The target was an archaeal protein, annotated as transcription regulator PadR N-terminal domain-containing protein.

Target sequence: MAYERLVEKITRENLWLYVMRLLMDRPMYAYEIRERISEEFGFEPATITVYVVLYAMEREGLLSSFKEESAGKKVARRYYRPTEKGIETFRRGVDLLKETARRLSPPG

Starting minibinder sequence: QIEYDLEYILRYSKNYRTIFEEIIKRLKEEVEEGDDDEDEKELKTVQSESEEFIEYFEKKKKNQ

A model of the two together, with the target as the first chain:
């Protein structure tokens, strides 16, 4: 169905937008990101997909990661944060969506 | 469900086995050191989903 395909194209198939939006608020680790996507955006990607996206985003230079020791754990968790390239790329993506919606809207 | 995400995974990596192995390795290190039941469940979920993807993709190749 056309609408459902559109939903998939702008959510699951472009998960990087939602990951970036969350990380602009603060650094997070993968499990936390997965939970927040469900809570904030109302769709549930497979767990492996979130990890693959984070890996790919880091390789592309949109994110960087660092290890941060958390209270009660001996091993630091891997946290992700935006890079300057990541923030700029995200803004370009959002601008594209805004312009697309504007062009599709009727006058008035 | 893993079928739903397959195109996305393939778009980002033709070397998905290597990426899955690296992700699992990182998670195993966290689970073994942290001794956290939720981390262990996360690892098992990732392993199960990666196996499901591999089975689906290899089955698709055989049907060609």
């Amino acid at each position: 169905m056309a609408y459902e395909r559109l939903v998939e194209k702008i959510t699951r198939e472009n998960l990087w937008l939602y990951v970036m939006r969350l990380l602009m608020d603060r650094p997070m680790y993968a499990y936390e990101i997965r939970e927040r996507i469900s809570e904030e955006f109302g769709f549930e990607p497979a767990t492996i997909t979130v990890y693959v996206v984070l890996y790919a985003m880091e390789r592309e230079g949109l994110l960087s990661s660092f290890k941060e020791e958390s209270a009660g754990k001996k091993v630091a968790r891997r946290y992700y944060r935006p890079t300057e390239k990541g923030i700029e790329t995200f803004r370009r993506g959002v601008d594209l969506l805004k312009e697309t919606a504007r062009r599709l809207s009727p006058p008035g | 469900q893993i079928e739903y995400d397959l195109e996305y995974i393939l778009r980002y990596s033709k070397n998905y086995r290597t990426i899955f192995e690296e992700i699992i390795k990182r998670l195993k290190e966290e689970v073994e050191e942290g001794d956290d039941d939720e981390d262990e469940k996360e690892l098992k979920t990732v392993q199960s989903e990666s196996e499901e993807f591999i089975e689906y993709f290899e089955k698709k190749k055989k049907n060609q």

All structures and outcomes described here were predicted by computation, and none was measured in an experiment.

The first variant made the edits D5S and I23Q to the starting design, the initial template. Binder D5 had hydrogen-bonded to target T49 and the A46 backbone, while I23 lay against target I48, Y51 and V52. The pair underperformed in silico and was dropped. S5 only grazed T49, and Q23 kept Y51 but left I48 and V52 for target Y55. Serine was probably too short for the hydrogen bonds, and glutamine too polar for the aliphatic patch.

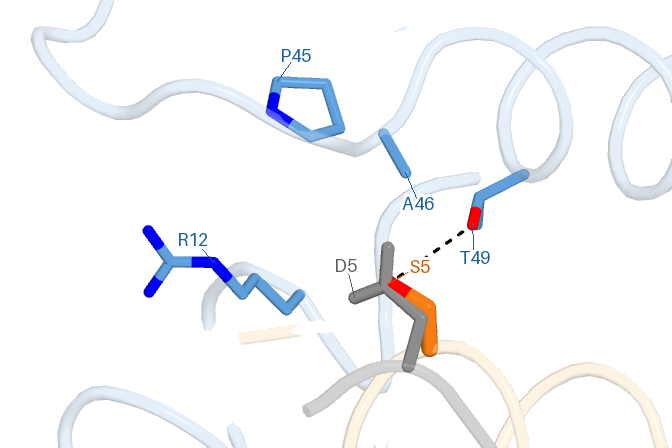
D5S near target R12, P45, A46 and T49, with the old side chain gray, the new one orange and target residues blue. Only one of the repeated predictions is pictured each time, with dashes for its possible hydrogen bonds; the discussion ignores those that don't recur across predictions.

Next, D5E lengthened the same aspartate, and E49Q neutralized a glutamate hydrogen-bonded to the target backbone at T47 and I48. Superior by the score, this variant became the template. Both positions kept their hydrogen bonds, and E5 added a salt bridge to target R12 and packing against P45 and A46. The extra methylene plausibly brought the acid within reach of the arginine, although Q49 may also have contributed.

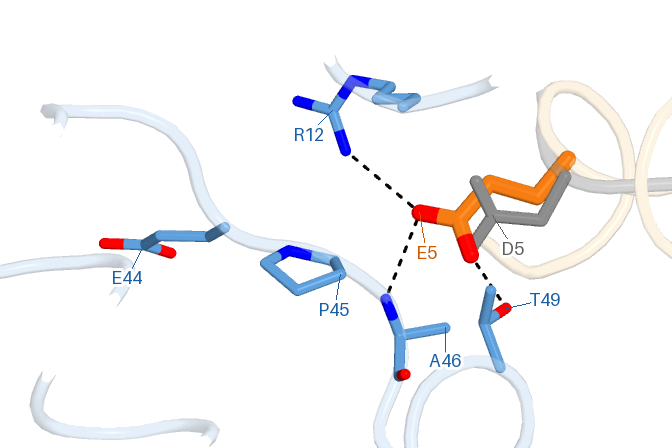
D5E with target R12, P45, A46 and T49.

R26Y was paired with E42L. Binder R26 had formed a salt bridge with target E58 beside the like-charged R78, and E42 had touched target Y31 and hydrogen-bonded to Y51. The result was inferior by the score. Y26 rested on Y51 and R78, and L42 still met both tyrosines, but this packing may not have repaid the lost polar bonds.

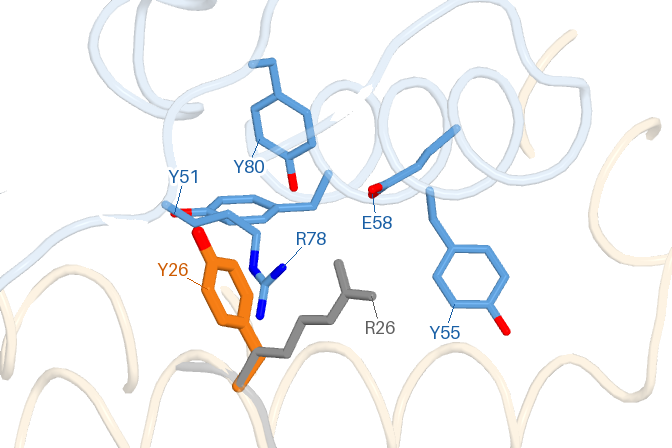
R26Y among target Y51, Y55, E58 and R78.

Another variant combined I9V, I19Y and E42K. Binder I9 had skimmed target T49, I19 had leaned on Y55, and E42 had met Y31 and Y51. It underperformed heavily in silico. V9 reached target V52 and Y19 spread over Y55, A56 and R59, while K42 lost Y51 and sat near target R77. Charge repulsion was a likely cost, and the bulky tyrosine may have disturbed the fit, since binder E5 also lost its bond to target A46.

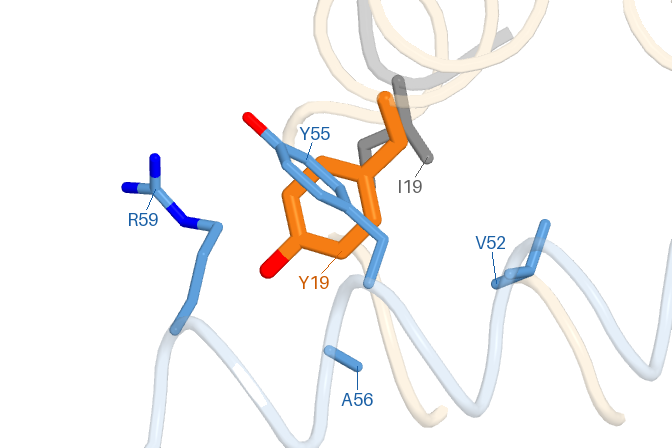
I19Y beside target V52, Y55, A56 and R59.

Y4F, I23M, L27I and D36R came together. In the template, Y4 brushed target E8, I23 and L27 shared target Y51, and D36 formed salt bridges with target K73 and R77. By the score, the variant was far inferior. M23 and I27 still contacted Y51 and F4 had no lasting partner, while R36 faced R77 with both bridges gone. Reversing a charge beside this basic stretch seemed the clearest liability.

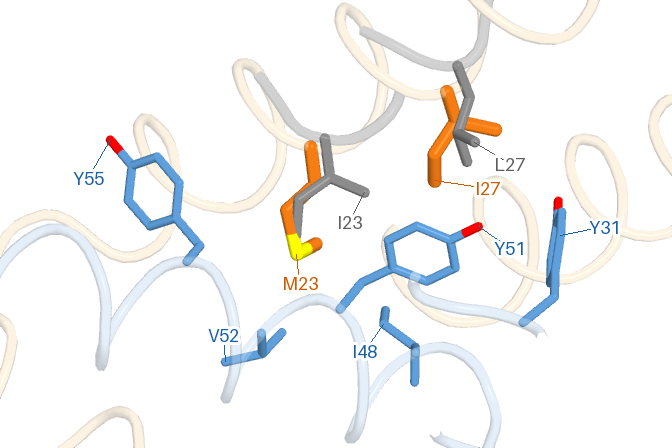
I23M and L27I with target I48, Y51 and V52.

F20V shrank a binder ring that covered target I48 and V52, and R26E reversed the charge next to target E58 and R78. This combination underperformed the template in silico. E26 paired with R78, but V20 lost steady contact with the target, suggesting that the new salt bridge could not compensate for the missing hydrophobic bulk.

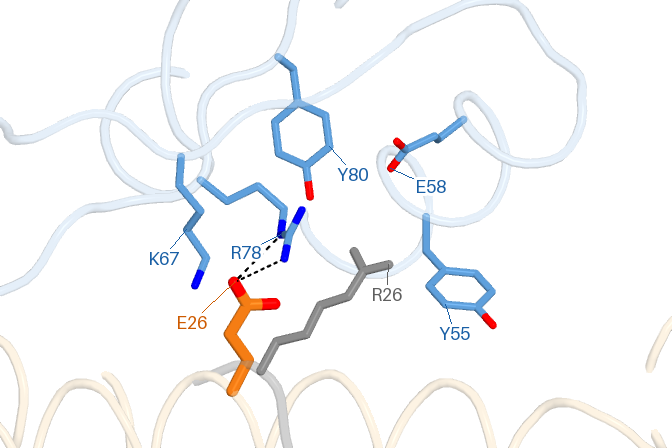
R26E near target E58, K67 and R78.

I9V returned alongside Y12L, G34S and E42I. Binder I9 and G34 had only grazed target T49 and V75, respectively, Y12 had no stable partner, and E42 held its hydrogen bond to target Y51. The variant outperformed the template in silico, and all four edits were carried forward. V9 settled against target T49 and V52, and L12 against V52 and V53. S34 remained marginal, and I42 touched only target Y31. Better aliphatic packing along the first helix was a plausible explanation, and the hydrogen bond to Y51 appeared dispensable.

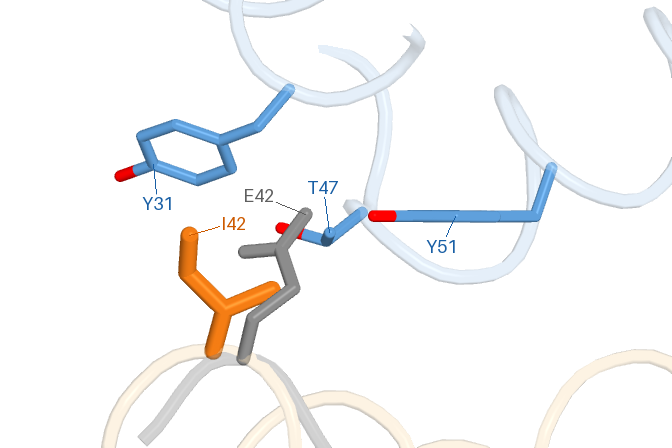
E42I with target Y31, T47 and Y51.

R11Q and L12Q then altered that helix, where R11 paired with target E13 near K9 and L12 covered target V52 and V53. The score placed this variant inferior to the template. Neither glutamine held a steady contact, so the loss probably reflected giving up a salt bridge and hydrophobic cover together.

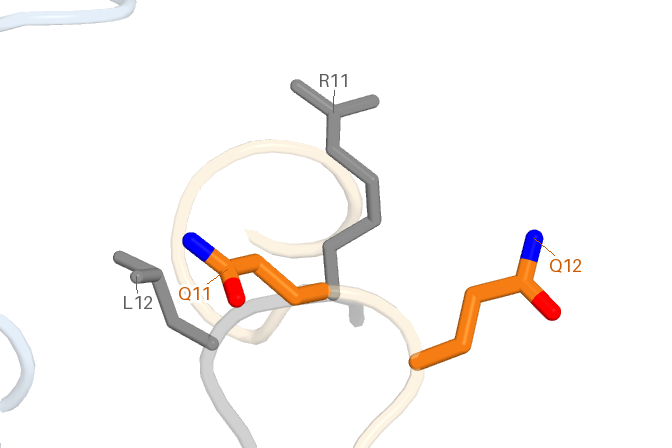
L12Q and R11Q, with the old binder laid onto the new pose and no target residue near enough to draw.

Y8F was tried with L27N. Binder Y8 had packed against target R12, E13 and V53, and L27 against Y51. In silico, the pair underperformed by a wide margin. The binder shifted on the target, with F8 retaining only E13 and N27 scarcely reaching Y51. A small polar amide may have removed a support for the second helix, though the two edits were not separated here.

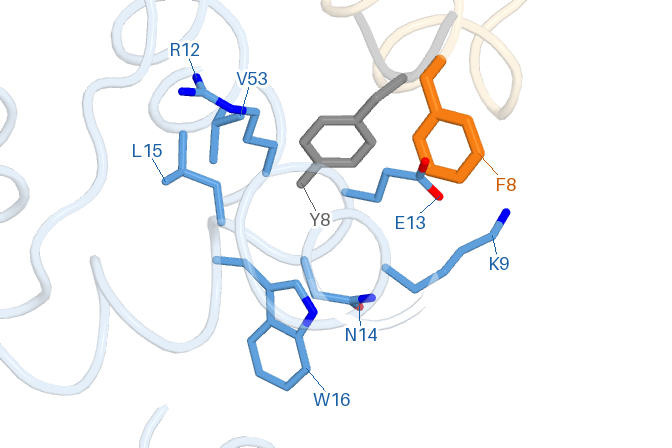
Y8F among target R12, E13, W16 and V53.

The next variant carried E5D, R11K, I23Y and E29R. Binder E5 had bonded to target R12, A46 and T49, R11 had paired with E13, I23 had covered I48, Y51 and V52, and E29 had skimmed K67. It proved far inferior by the score. No reliable placement of the binder emerged, so there were no contacts to explain the result. Crowding by Y23 and the shorter reach of D5 were possible causes.

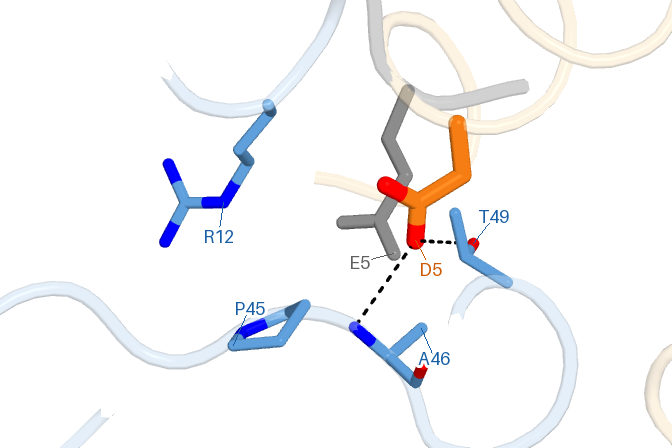
E5D with target R12, P45, A46 and T49.

I19V trimmed a binder side chain on target Y55, and D39N neutralized an aspartate paired with target R77. Together they outperformed the template in silico and were retained. V19 kept Y55, while N39 hydrogen-bonded to the backbone of target A76. In the adjoining binder loop, S34 also bonded to A76, and D35 made a main-chain hydrogen bond with target K74. This network may have seated the loop better than the salt bridge had.

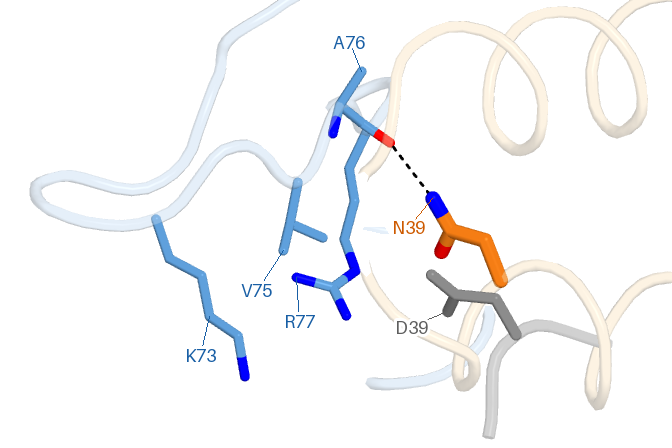
D39N beside target K73, V75, A76 and R77.

Y4Q, E5L, L27I and D36E followed. Binder Y4 had touched target E8, E5 had bonded to R12, A46 and T49, L27 had rested on Y51, and D36 had brushed K74 and V75. The variant underperformed severely in silico. Q4 moved to target E13, I27 kept Y51, and E36 gained a bridge to target R77. L5 lay on target I48, T49 and V52, but its side chain could make none of the glutamate's polar bonds, probably the main cost.

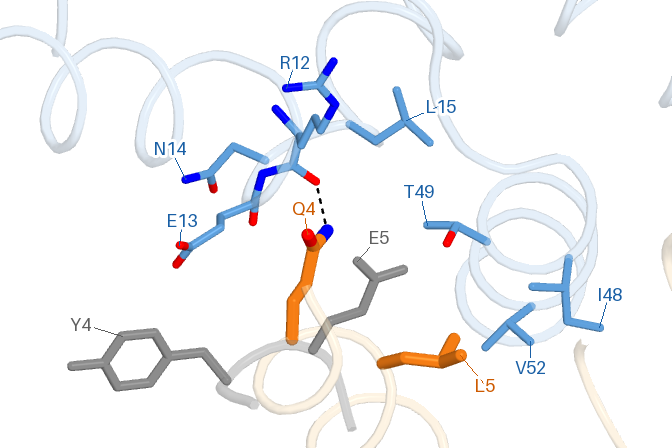
E5L and Y4Q near target R12, E13, I48, T49 and V52, with the old binder laid onto the new pose.

Y8F reappeared with K14P and T45E. Binder Y8 had contacted target R12, E13 and V53, K14 had no regular partner in its loop, and T45 hardly reached target T47. This set was superior by the score and became the template. F8 kept the tyrosine's contacts and added target T49, while E45 hydrogen-bonded to T47. P14 made no steady contact but may have stiffened the loop. No single edit could be credited, but tolerance of F8 here pointed to L27N as the likelier cause of the earlier loss.

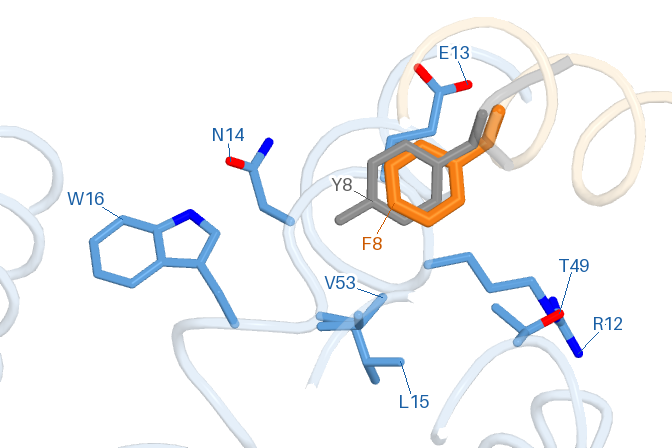
Y8F with target R12, E13, T49 and V53.

Y4A, E22L and K62A changed binder residues that touched target E8, touched target Y55 and lay off the interface, respectively. The score was essentially unchanged, and the template stayed. A4 and L22 kept the same partners, suggesting that neither contact depended on the original side chain's chemistry.

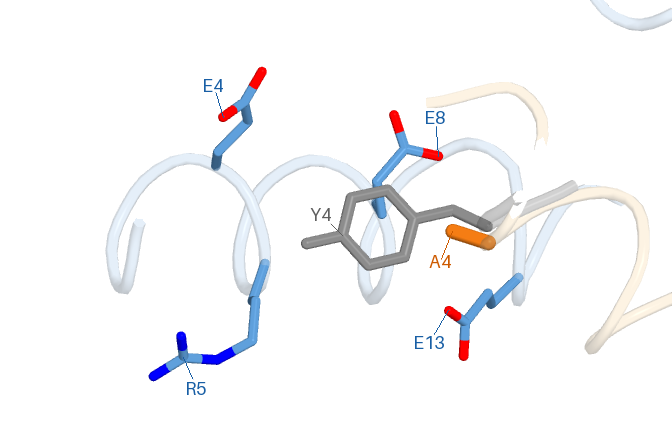
Y4A near target E4, R5, E8 and E13.

Y4A, again beside target E8, was then coupled with S13V, at a binder loop serine that just reached target V52. In silico, the variant matched the template without replacing it. A4 still met E8 and V13 packed against V52, perhaps adding little because other binder residues already surrounded that valine.

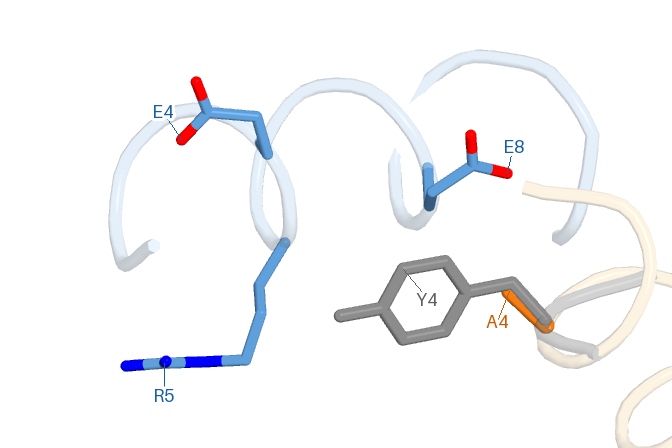
Y4A with target E4, R5 and E8.

E22L and R26D edited two binder residues lying on target Y55, with R26 also bridging to target E58 beside R78. The variant was neither superior nor inferior by the score and was set aside. L22 kept Y55, and D26 formed salt bridges with target K67 and R78. One favorable charge arrangement had apparently been exchanged for another of similar worth.

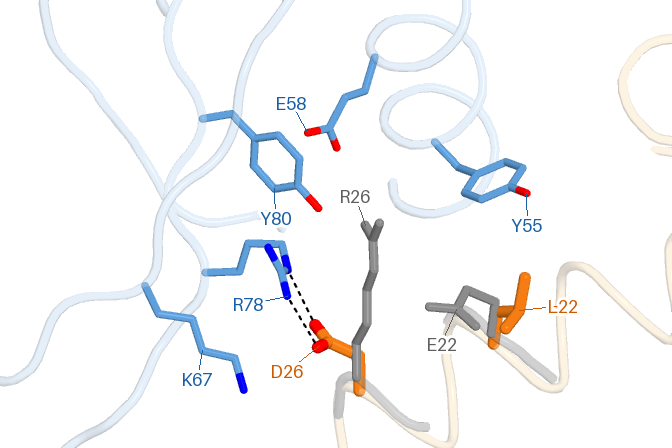
R26D and E22L among target Y55, E58, K67 and R78.

I54T and F57L altered residues of the binder's third helix that had no persistent target contact. They underperformed in silico. The new residues also stayed off the target, while binder V9 lost target V52. The contacts explained little, but smaller or more polar side chains may have loosened the binder's own core.

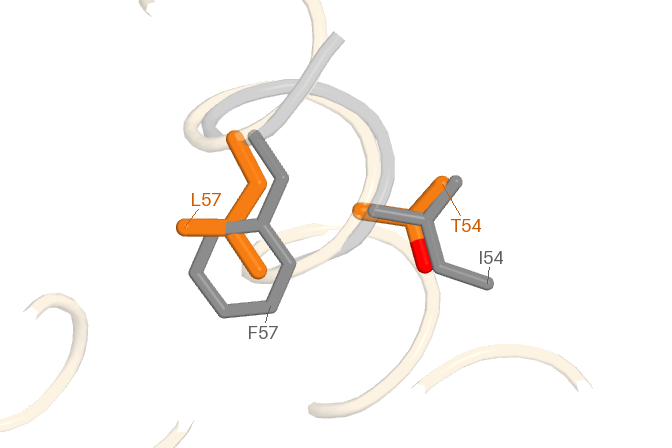
I54T and F57L, with no target residue near enough to draw.

Y4A was also combined with S48K. Binder Y4 had rested on target E8, and S48 had no consistent partner. This variant ran level with the template in silico and was not adopted. A4 preserved the E8 contact and K48 found none, again suggesting that the ring at position 4 contributed little.

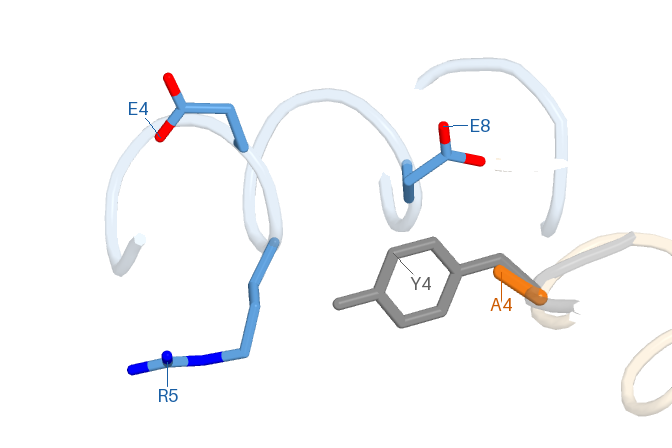
Y4A beside target E4, R5 and E8.

The best design overall was the template established by Y8F, K14P and T45E, which also carried D5E, I9V, Y12L, I19V, G34S, D39N, E42I and E49Q. It was far superior to the starting design by the score, and its interface was predicted with confidence.

Final sequence: QIEYELEFVLRLSPNYRTVFEEIIKRLKEEVEESDDDENEKILKEVQSQSEEFIEYFEKKKKNQ

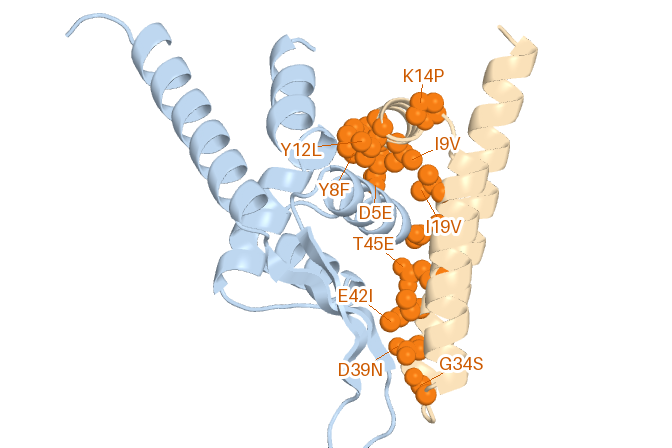
The whole final complex, with the target pale blue, the binder pale orange and side chains that differ from the start as orange spheres.

The predictions favored a hydrophobic face over target I48, Y51, V52, V53 and Y55, although edits always came in groups and individual preferences remained inferences. On the binder, that meant aromatic rings at positions 8 and 20 and aliphatic side chains at 9, 12, 19, 23 and 27, with I42 against target Y31 and Y51. Polar anchors surrounded this face: binder E5 for target R12, A46 and T49, binder R11 for target E13, and binder E45 and Q49 for target T47 and the adjoining backbone. Binder S34, D35 and N39 supplied hydrogen bonds to the target backbone at K74 and A76. Binder positions 4 and 22 were permissive, and 26 accepted arginine or aspartate.

The predictions disfavored variants that shortened or removed the acid at binder position 5, shrank F20, put polar amides at 12, 23 or 27, or placed positive charge near target R77 from 36 or 42. They also favored keeping binder I54 and F57, whose likely role was to support the fold behind the interface.